The target was a toxin of the RelE/ParE family, from a type II toxin-antitoxin system in Mycobacteriales. The site combined a stretch of loop and strand near its N-terminus with an adjoining helical surface, and the binder was a 124-residue nanobody. Every structure and binding outcome described here was computed, not measured.

Target sequence: MADGSGGRKGVKFIGDSLEVLRSFPDEARNECGHQIDRVQQGLNPDNFLARSDIGSGCYEIRVQESDSWFRVFYVAKWADHVYVLHAIQKKSNKTTKNDNVVASRRYKEAKQIVEAK

Starting nanobody: QVQLVESGGSLVQPGGSLRLSCAASGRTSSNYLMGWFRQAPGKEREFVAAINLIFGFINYADSAKGRFTLSRDNTKNTVYLQMNSLKPDDTAVYYCAAAEEDYGLYRVSDVDYWGQGTQVTVSS

Structure prediction before any mutation:
């Protein structure tokens, strides 16, 4: 199945990250999905931030729509999949301490999934 | 399980247009991607276009960009492929495809459900 032909990775959503993404307004949901798809292709998102404080290879996609900011934490360094760890919608362009805790926990969950293979 | 039914295939002249439809029924809520592949005589089945049912974005094969437009009607679990500026090279059986996996819909092996196909023939 995931033999790497064509160079594209799958995506796995950790915890409630997919349900949160589904709840985003239509334009933001579409744009976040497009940016995740770029990462699946091996490209960088248009706007992103390295989050090595969360874990090695962790990054944060940054999307702004209307007057809200949207963040998607992910790891793409493992061979078969991009792991989407956490998604948030905020009125400011700042990540909270609680969001960092959630992302860190889910980084460990994703790593365990990879290591169990 | 998911059933996919295509319609709209026809004989058209070069430069013509066609609109293909694919209606999905059954347990459709688990599908992640829907789209179209095609297979010309003597060739392998190849990707044409797909829409992500969660996020709404669309990817096109290079051969489809600028000429084909994928769209959907969420109320009917239906996707459409509008094909304009058709060329003899577009002659093929067009297959609707769906995938539950969040890997992609670019290879035949990615596909979980196939329709029966609808024939498109572009000939003068």
């Amino acid at each position: 199945m995931a033999d790497g032909s064509g160079g594209r990775k799958g995506v796995k959503f950790i915890g409630d990250s997919l349900e949160v993404l589904r709840s985003f307004p239509d334009e933001a949901r579409n744009e976040c999905g497009h940016q995740i798809d770029r990462v699946q292709q091996g490209l960088n998102p248009d706007n992103f931030l390295a989050r090595s404080d969360i874990g090695s290879g962790c990054y944060e996609i940054r999307v702004q729509e209307s007057d809200s900011w949207f963040r998607v934490f992910y790891v793409a360094k493992w061979a078969d999949h991009v792991y989407v760890l956490h998604a948030i919608q905020k009125k400011s362009n700042k990540t909270t301490k609680n969001d960092n805790v959630v992302a860190s926990r889910r980084y460990k969950e994703a790593k365990q999934i990879v290591e169990a293979k | 399980q998911v059933q996919l039914v295509e319609s709209g295939g026809s004989l058209v002249q070069p430069g013509g247009s066609l609109r293909l439809s694919c209606a999905a029924s059954g347990r459709t809520s688990s599908n992640y991607l829907m789209g179209w592949f095609r297979q010309a005589p003597g060739k392998e089945r190849e990707f044409v276009a797909a829409i992500n049912l969660i996020f709404g974005f669309i990817n096109y094969a290079d051969s489809a960009k600028g000429r084909f437009t994928l769209s959907r009607d969420n109320t009917k679990n239906t996707v459409y492929l509008q094909m304009n500026s058709l060329k003899p090279d577009d002659t093929a059986v067009y297959y609707c495809a769906a995938a539950e996996e969040d890997y992609g819909l670019y290879r035949v092996s990615d596909v979980d459900y196939w329709g029966q196909g609808t024939q498109v023939t572009v000939s003068s």

Residues are numbered sequentially along each chain, not by an antibody scheme. In the starting model, the nanobody's CDR2 lay against the target's helices, from Leu21 to Asp37. CDR3 ran along the target's Arg8 to Val11 and reached Asp3, while Tyr32 in CDR1 touched the target's Phe13. Each variant was compared with the reference, the best design up to that point.

The first substitution was D102S in CDR3, where the aspartate packed against the target's Val11. It was predicted to strengthen the complex, and the variant became the reference. Serine kept the contact and added a hydrogen bond to the backbone of Val11, while its own backbone bonded to the target's Gln40. A small, neutral hydroxyl probably suited this strand edge better than a carboxylate, which is costly to shield from water. The gain came even though the nanobody's Arg72 now sat near the like-charged Arg29 of the target.

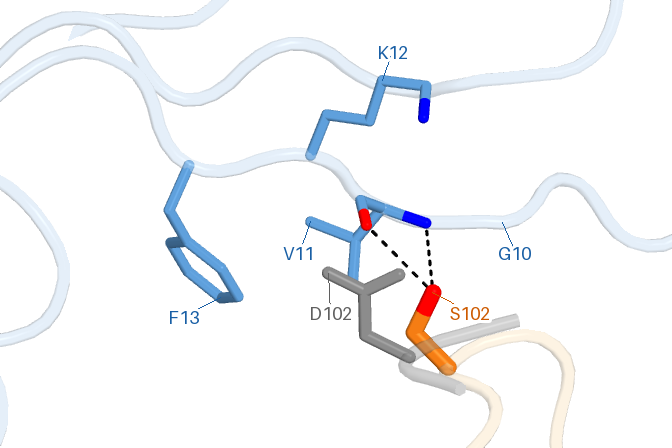
D102S beside Val11 and Phe13, with the old side chain in gray, the new one in orange and target residues in blue. These views use one predicted model apiece and draw its polar contacts as dashes; the text follows the consensus of the predictions, so the two can differ.

F55L changed a CDR2 phenylalanine that packed against the target's Phe13, Leu21, Arg29 and Gly33 and shared a backbone hydrogen bond with Asn30. This variant was modelled as a far weaker binder, and it could not be placed reliably on the target. Leucine is also hydrophobic, so the result suggested that this patch needed the reach and flat face of the ring.

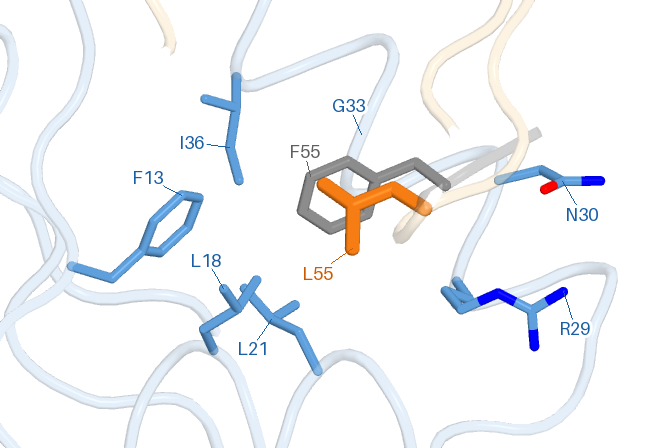
F55L among the target's Phe13, Leu21, Arg29 and Gly33.

S102G, Y103D and Y106R were made together in CDR3. Ser102 held the target's Val11 and Gln40, and Tyr106 rested on Arg8. Tyr103 packed against Lys9, Gly10 and His81, with hydrogen bonds to Arg8 and His81. Against the reference, the variant ranked far lower for predicted binding, with no dependable pose. It had lost a hydroxyl and two rings and brought a positive charge toward Arg8, any of which could have mattered.

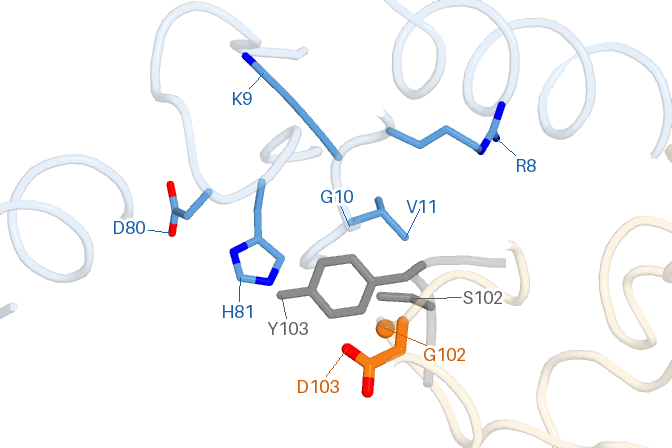
Y103D and S102G near the target's Arg8 to Val11, Asp80 and His81.

Another CDR3 variant combined E101N, Y103H and Y106Q. Glu101 had no consistent contact with the target, while the two tyrosines lay along Arg8 to Gly10, with Tyr103 also reaching His81. Predicted affinity turned out higher, and all three substitutions were carried forward. His103 still packed on Lys9 and Gly10, and although it gave up His81, it hydrogen-bonded to the backbone of Arg8 and Gly10. Asn101 stayed out of contact and Gln106 only grazed Arg8. A compact ring with polar nitrogens plausibly suited the exposed backbone, but no single substitution could be given the credit.

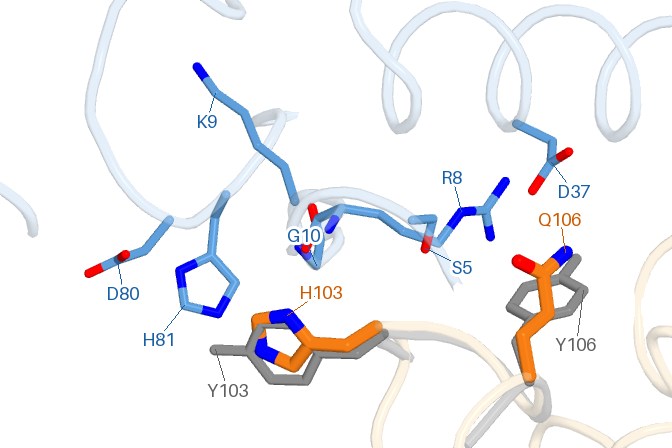
Y103H and Y106Q near the target's Arg8, Lys9, Gly10 and His81.

F55E, H103G and Q106I together altered the ring beside the target's Phe13 and Leu21, the histidine along Arg8 to Gly10, and the glutamine at the edge of Arg8. The combination sharply decreased computed affinity and left the binding geometry uncertain. Putting a charge in a hydrophobic patch and stripping away the histidine side chain were both likely costs, though their effects could not be separated.

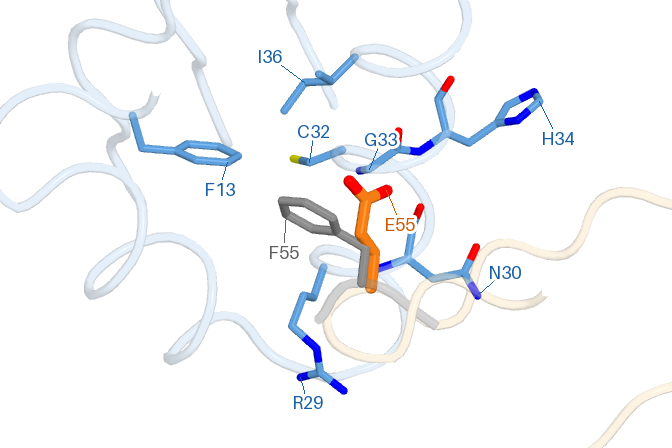
F55E, with the variant laid onto the earlier design's pose, near the target's Phe13, Arg29 and Gly33.

S102M replaced the serine that bonded to the target's Val11 backbone and Gln40. It was expected to weaken the complex greatly, and no convincing pose emerged. Methionine might seem a natural neighbour for a valine, but it has no hydroxyl to offer the backbone and may have been too long for the space.

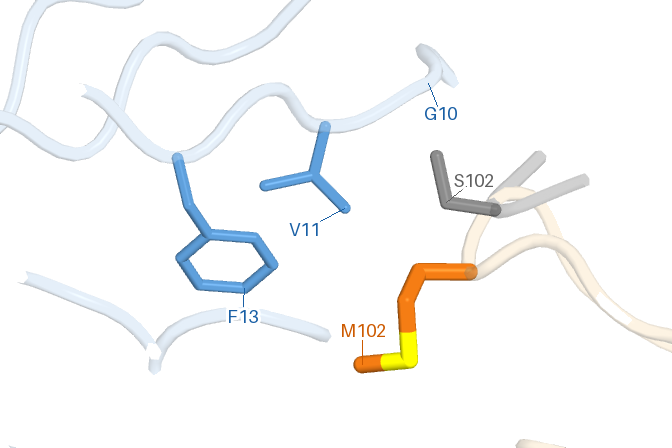
S102M beside the target's Gly10, Val11 and Phe13.

Y32E changed the CDR1 tyrosine, which in the current reference packed against the target's Val11. The model made this a much weaker binder. Glutamate found no lasting contact, and a new hydrogen bond from the backbone of the nanobody's His103 to Arg8 did not compensate. The ring had probably been covering a nonpolar spot that glutamate could not.

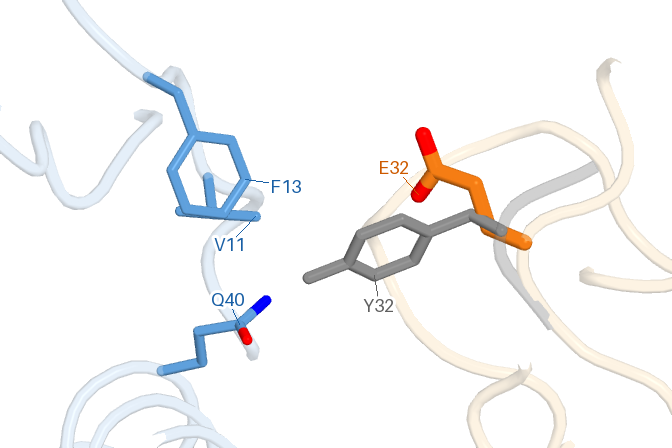
Y32E near the target's Val11, Phe13 and Gln40.

G56L added a side chain to the CDR2 glycine whose backbone hydrogen-bonded to the target's Asn30. The variant ranked lower for predicted binding, though the drop was less severe than with Y32E. Leucine only brushed Arg29 and Asn30, and the His103 backbone bond to Arg8 appeared again. The backbone bonds from the nanobody's Ile54 to Arg29 and from Phe55 and position 56 to Asn30 were all lost. Glycine allows backbone angles that other residues resist, and the loop probably relied on that freedom to meet the helix.

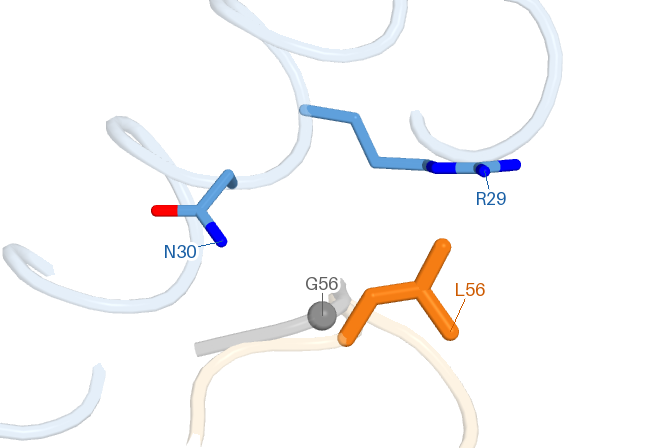
G56L next to the target's Arg29 and Asn30.

G104W put a tryptophan at a CDR3 glycine that made only glancing contact with the target's Arg8. Computed affinity came out far lower, without a well-defined complex. So little contact evidently did not mean room to spare, and the indole may have crowded the interface or bent the loop beside His103.

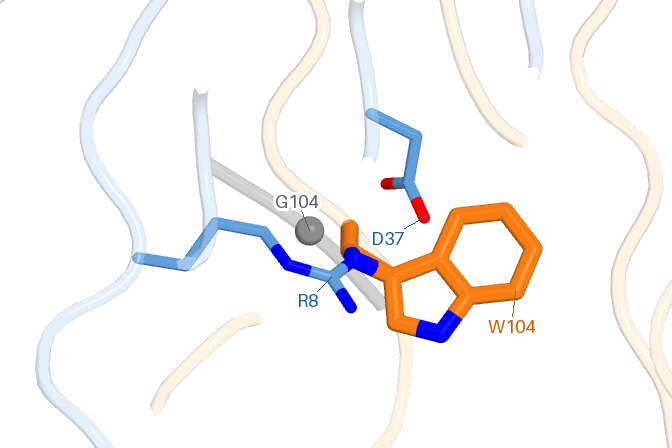
G104W near the target's Arg8 and Asp37.

I54F, F55H and F57Y changed CDR2 in three places. Ile54 packed on the target's Arg22 and bonded through its backbone to Arg29, Phe55 sat against Phe13 and Leu21, and Phe57 lay over Gly33, His34 and Asp37. The set greatly decreased predicted affinity, and the nanobody's position became uncertain. All three new residues were aromatic, but the added bulk at 54 or the added polarity at 55 and 57 may have spoiled a close fit.

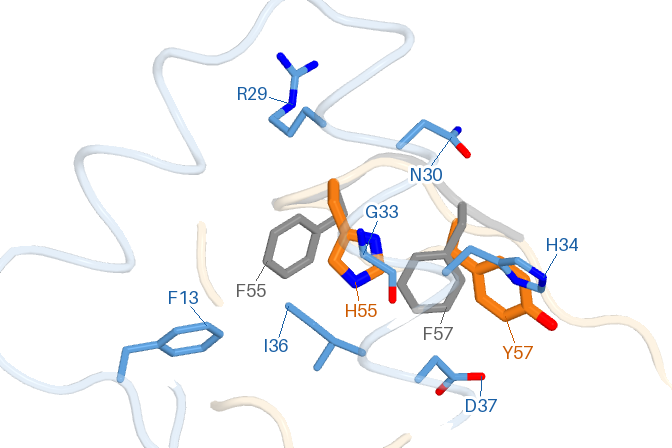
F55H and F57Y, with the variant laid onto the earlier design's pose, near the target's Phe13, Gly33, His34 and Asp37.

Y32L returned to the tyrosine against the target's Val11, this time with an aliphatic replacement. It was predicted to weaken the complex substantially and gave no trustworthy pose. With both glutamate and leucine faring poorly, the position seemed to need the size or shape of tyrosine, perhaps also to support the neighbouring loops.

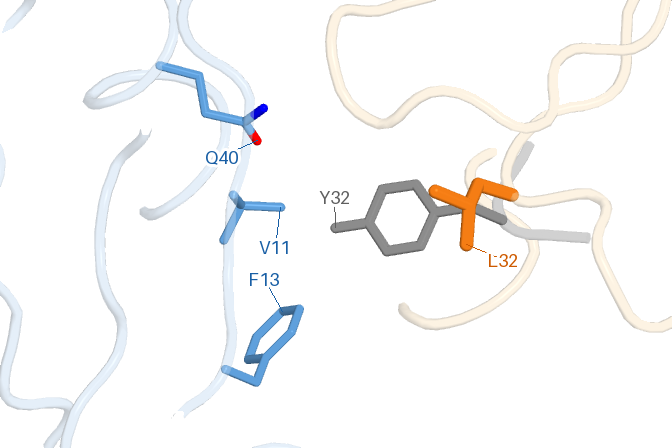
Y32L near the target's Val11, Phe13 and Gln40.

H103S exchanged the histidine that packed on the target's Lys9 and Gly10 and bonded to the backbone of Arg8 and Gly10. The variant was a far weaker binder in the prediction and had no settled placement. Serine can form hydrogen bonds, but it was probably too short to reach these partners or cover the same surface. This fitted the wider pattern at 103, where only variants with a ring, tyrosine or histidine, had held up.

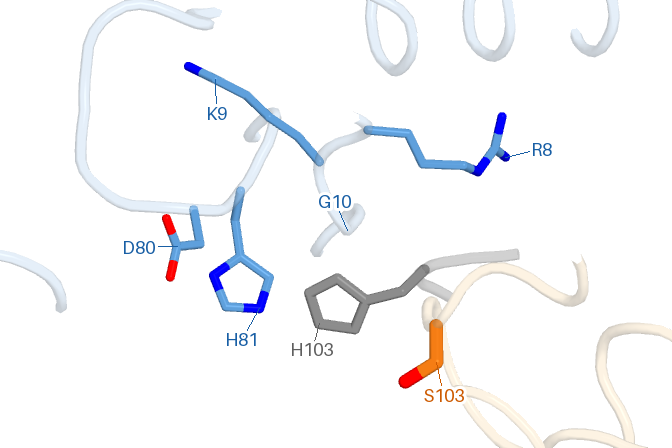
H103S near the target's Arg8, Lys9 and Gly10.

F57W enlarged the CDR2 ring lying across the target's Gly33, His34 and Asp37. It ranked far below the reference for modelled binding. Tryptophan kept those contacts and added a hydrogen bond to the backbone of Gly33, and the nanobody's Arg107 now touched the target's Ser5. However, the backbone bond between Phe55 and Asn30 disappeared. The larger ring may have nudged CDR2 off the helix, although the contacts alone hardly explained so large a drop.

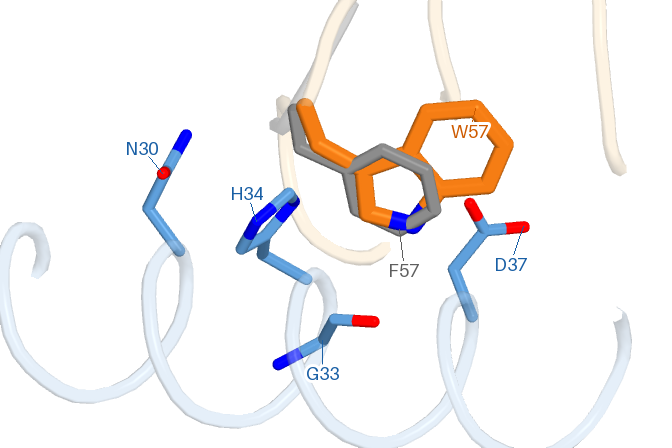
F57W against the target's Gly33, His34 and Asp37.

S102W placed a tryptophan where serine met the target's Val11 and Gln40. Predicted affinity was much lower. The indole packed on Val11 and Phe13, and the backbone bond to Gln40 survived, but the bond to the Val11 backbone was gone. The nanobody's His103 lost its side-chain bonds to Arg8 and Gly10, gaining only a backbone bond to Arg8, and Gly56 lost its bond to Asn30. As with methionine, bulk at 102 seemed to cost more than extra hydrophobic surface could repay.

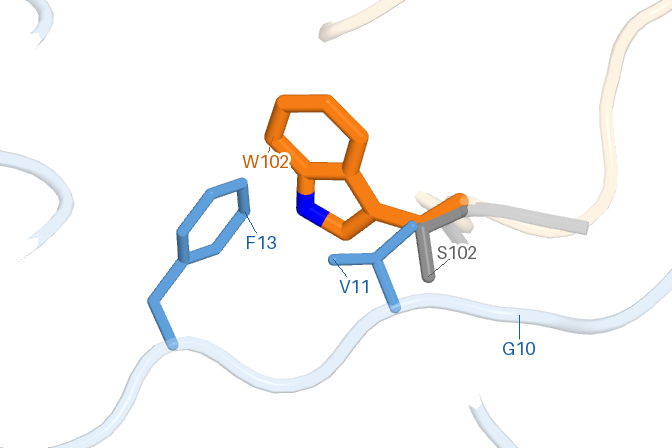
S102W beside the target's Gly10, Val11 and Phe13.

L33A shortened a CDR1 leucine that had no regular contact with the target. The substitution increased predicted affinity and was kept. Alanine did not engage the target either, and the only new contact was the His103 backbone bond to Arg8. That bond had also appeared in variants that fared worse, so it was not a sufficient explanation. The smaller side chain may have helped indirectly, by letting the binding loops settle.

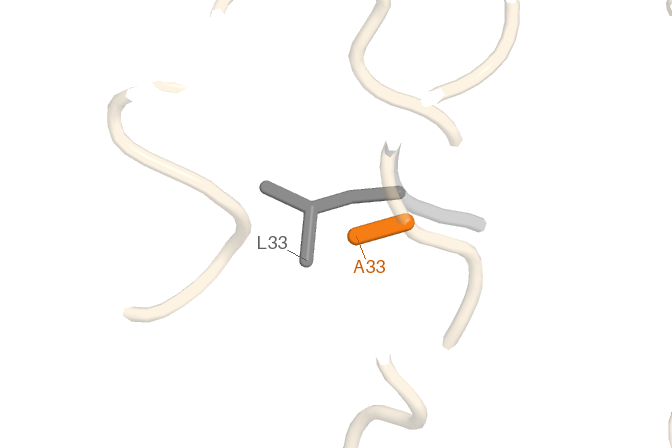
L33A, with no target residue close enough to be drawn.

This variant was the best design overall, carrying L33A, E101N, D102S, Y103H and Y106Q. It ranked far above the starting nanobody for predicted binding, and its interface was modelled with confidence.

Final nanobody: QVQLVESGGSLVQPGGSLRLSCAASGRTSSNYAMGWFRQAPGKEREFVAAINLIFGFINYADSAKGRFTLSRDNTKNTVYLQMNSLKPDDTAVYYCAAAENSHGLQRVSDVDYWGQGTQVTVSS

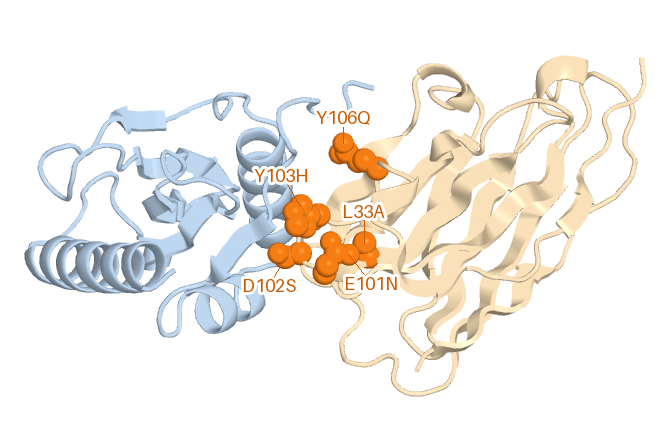
The whole final complex, with the target in pale blue, the nanobody in pale orange and the side chains that differ from the start as orange spheres.

Taken together, the predictions favored a binder that fitted the target's helices closely and hydrogen-bonded to the backbone near its N-terminus. In CDR2, that meant phenylalanine at 55 against the target's Phe13 and Leu21, phenylalanine at 57 over Gly33 and His34, and glycine at 56 to preserve the backbone bonds to Arg29 and Asn30. Ile54 on Arg22 and Asn59 bonded to Asp37 completed that face, though neither was tested alone. In CDR3, they favored a small hydroxyl at 102 for the Val11 backbone, a ring such as histidine at 103 along Arg8 to Gly10, and glycine at 104. In CDR1, they preferred tyrosine at 32 and a small residue at 33.

The changes to avoid were removing the rings at 32, 55 or 103 and adding bulk at 56, 57, 102 or 104. Larger side chains sometimes made new contacts, but whenever they also displaced hydrogen bonds involving the backbone, predicted binding fell.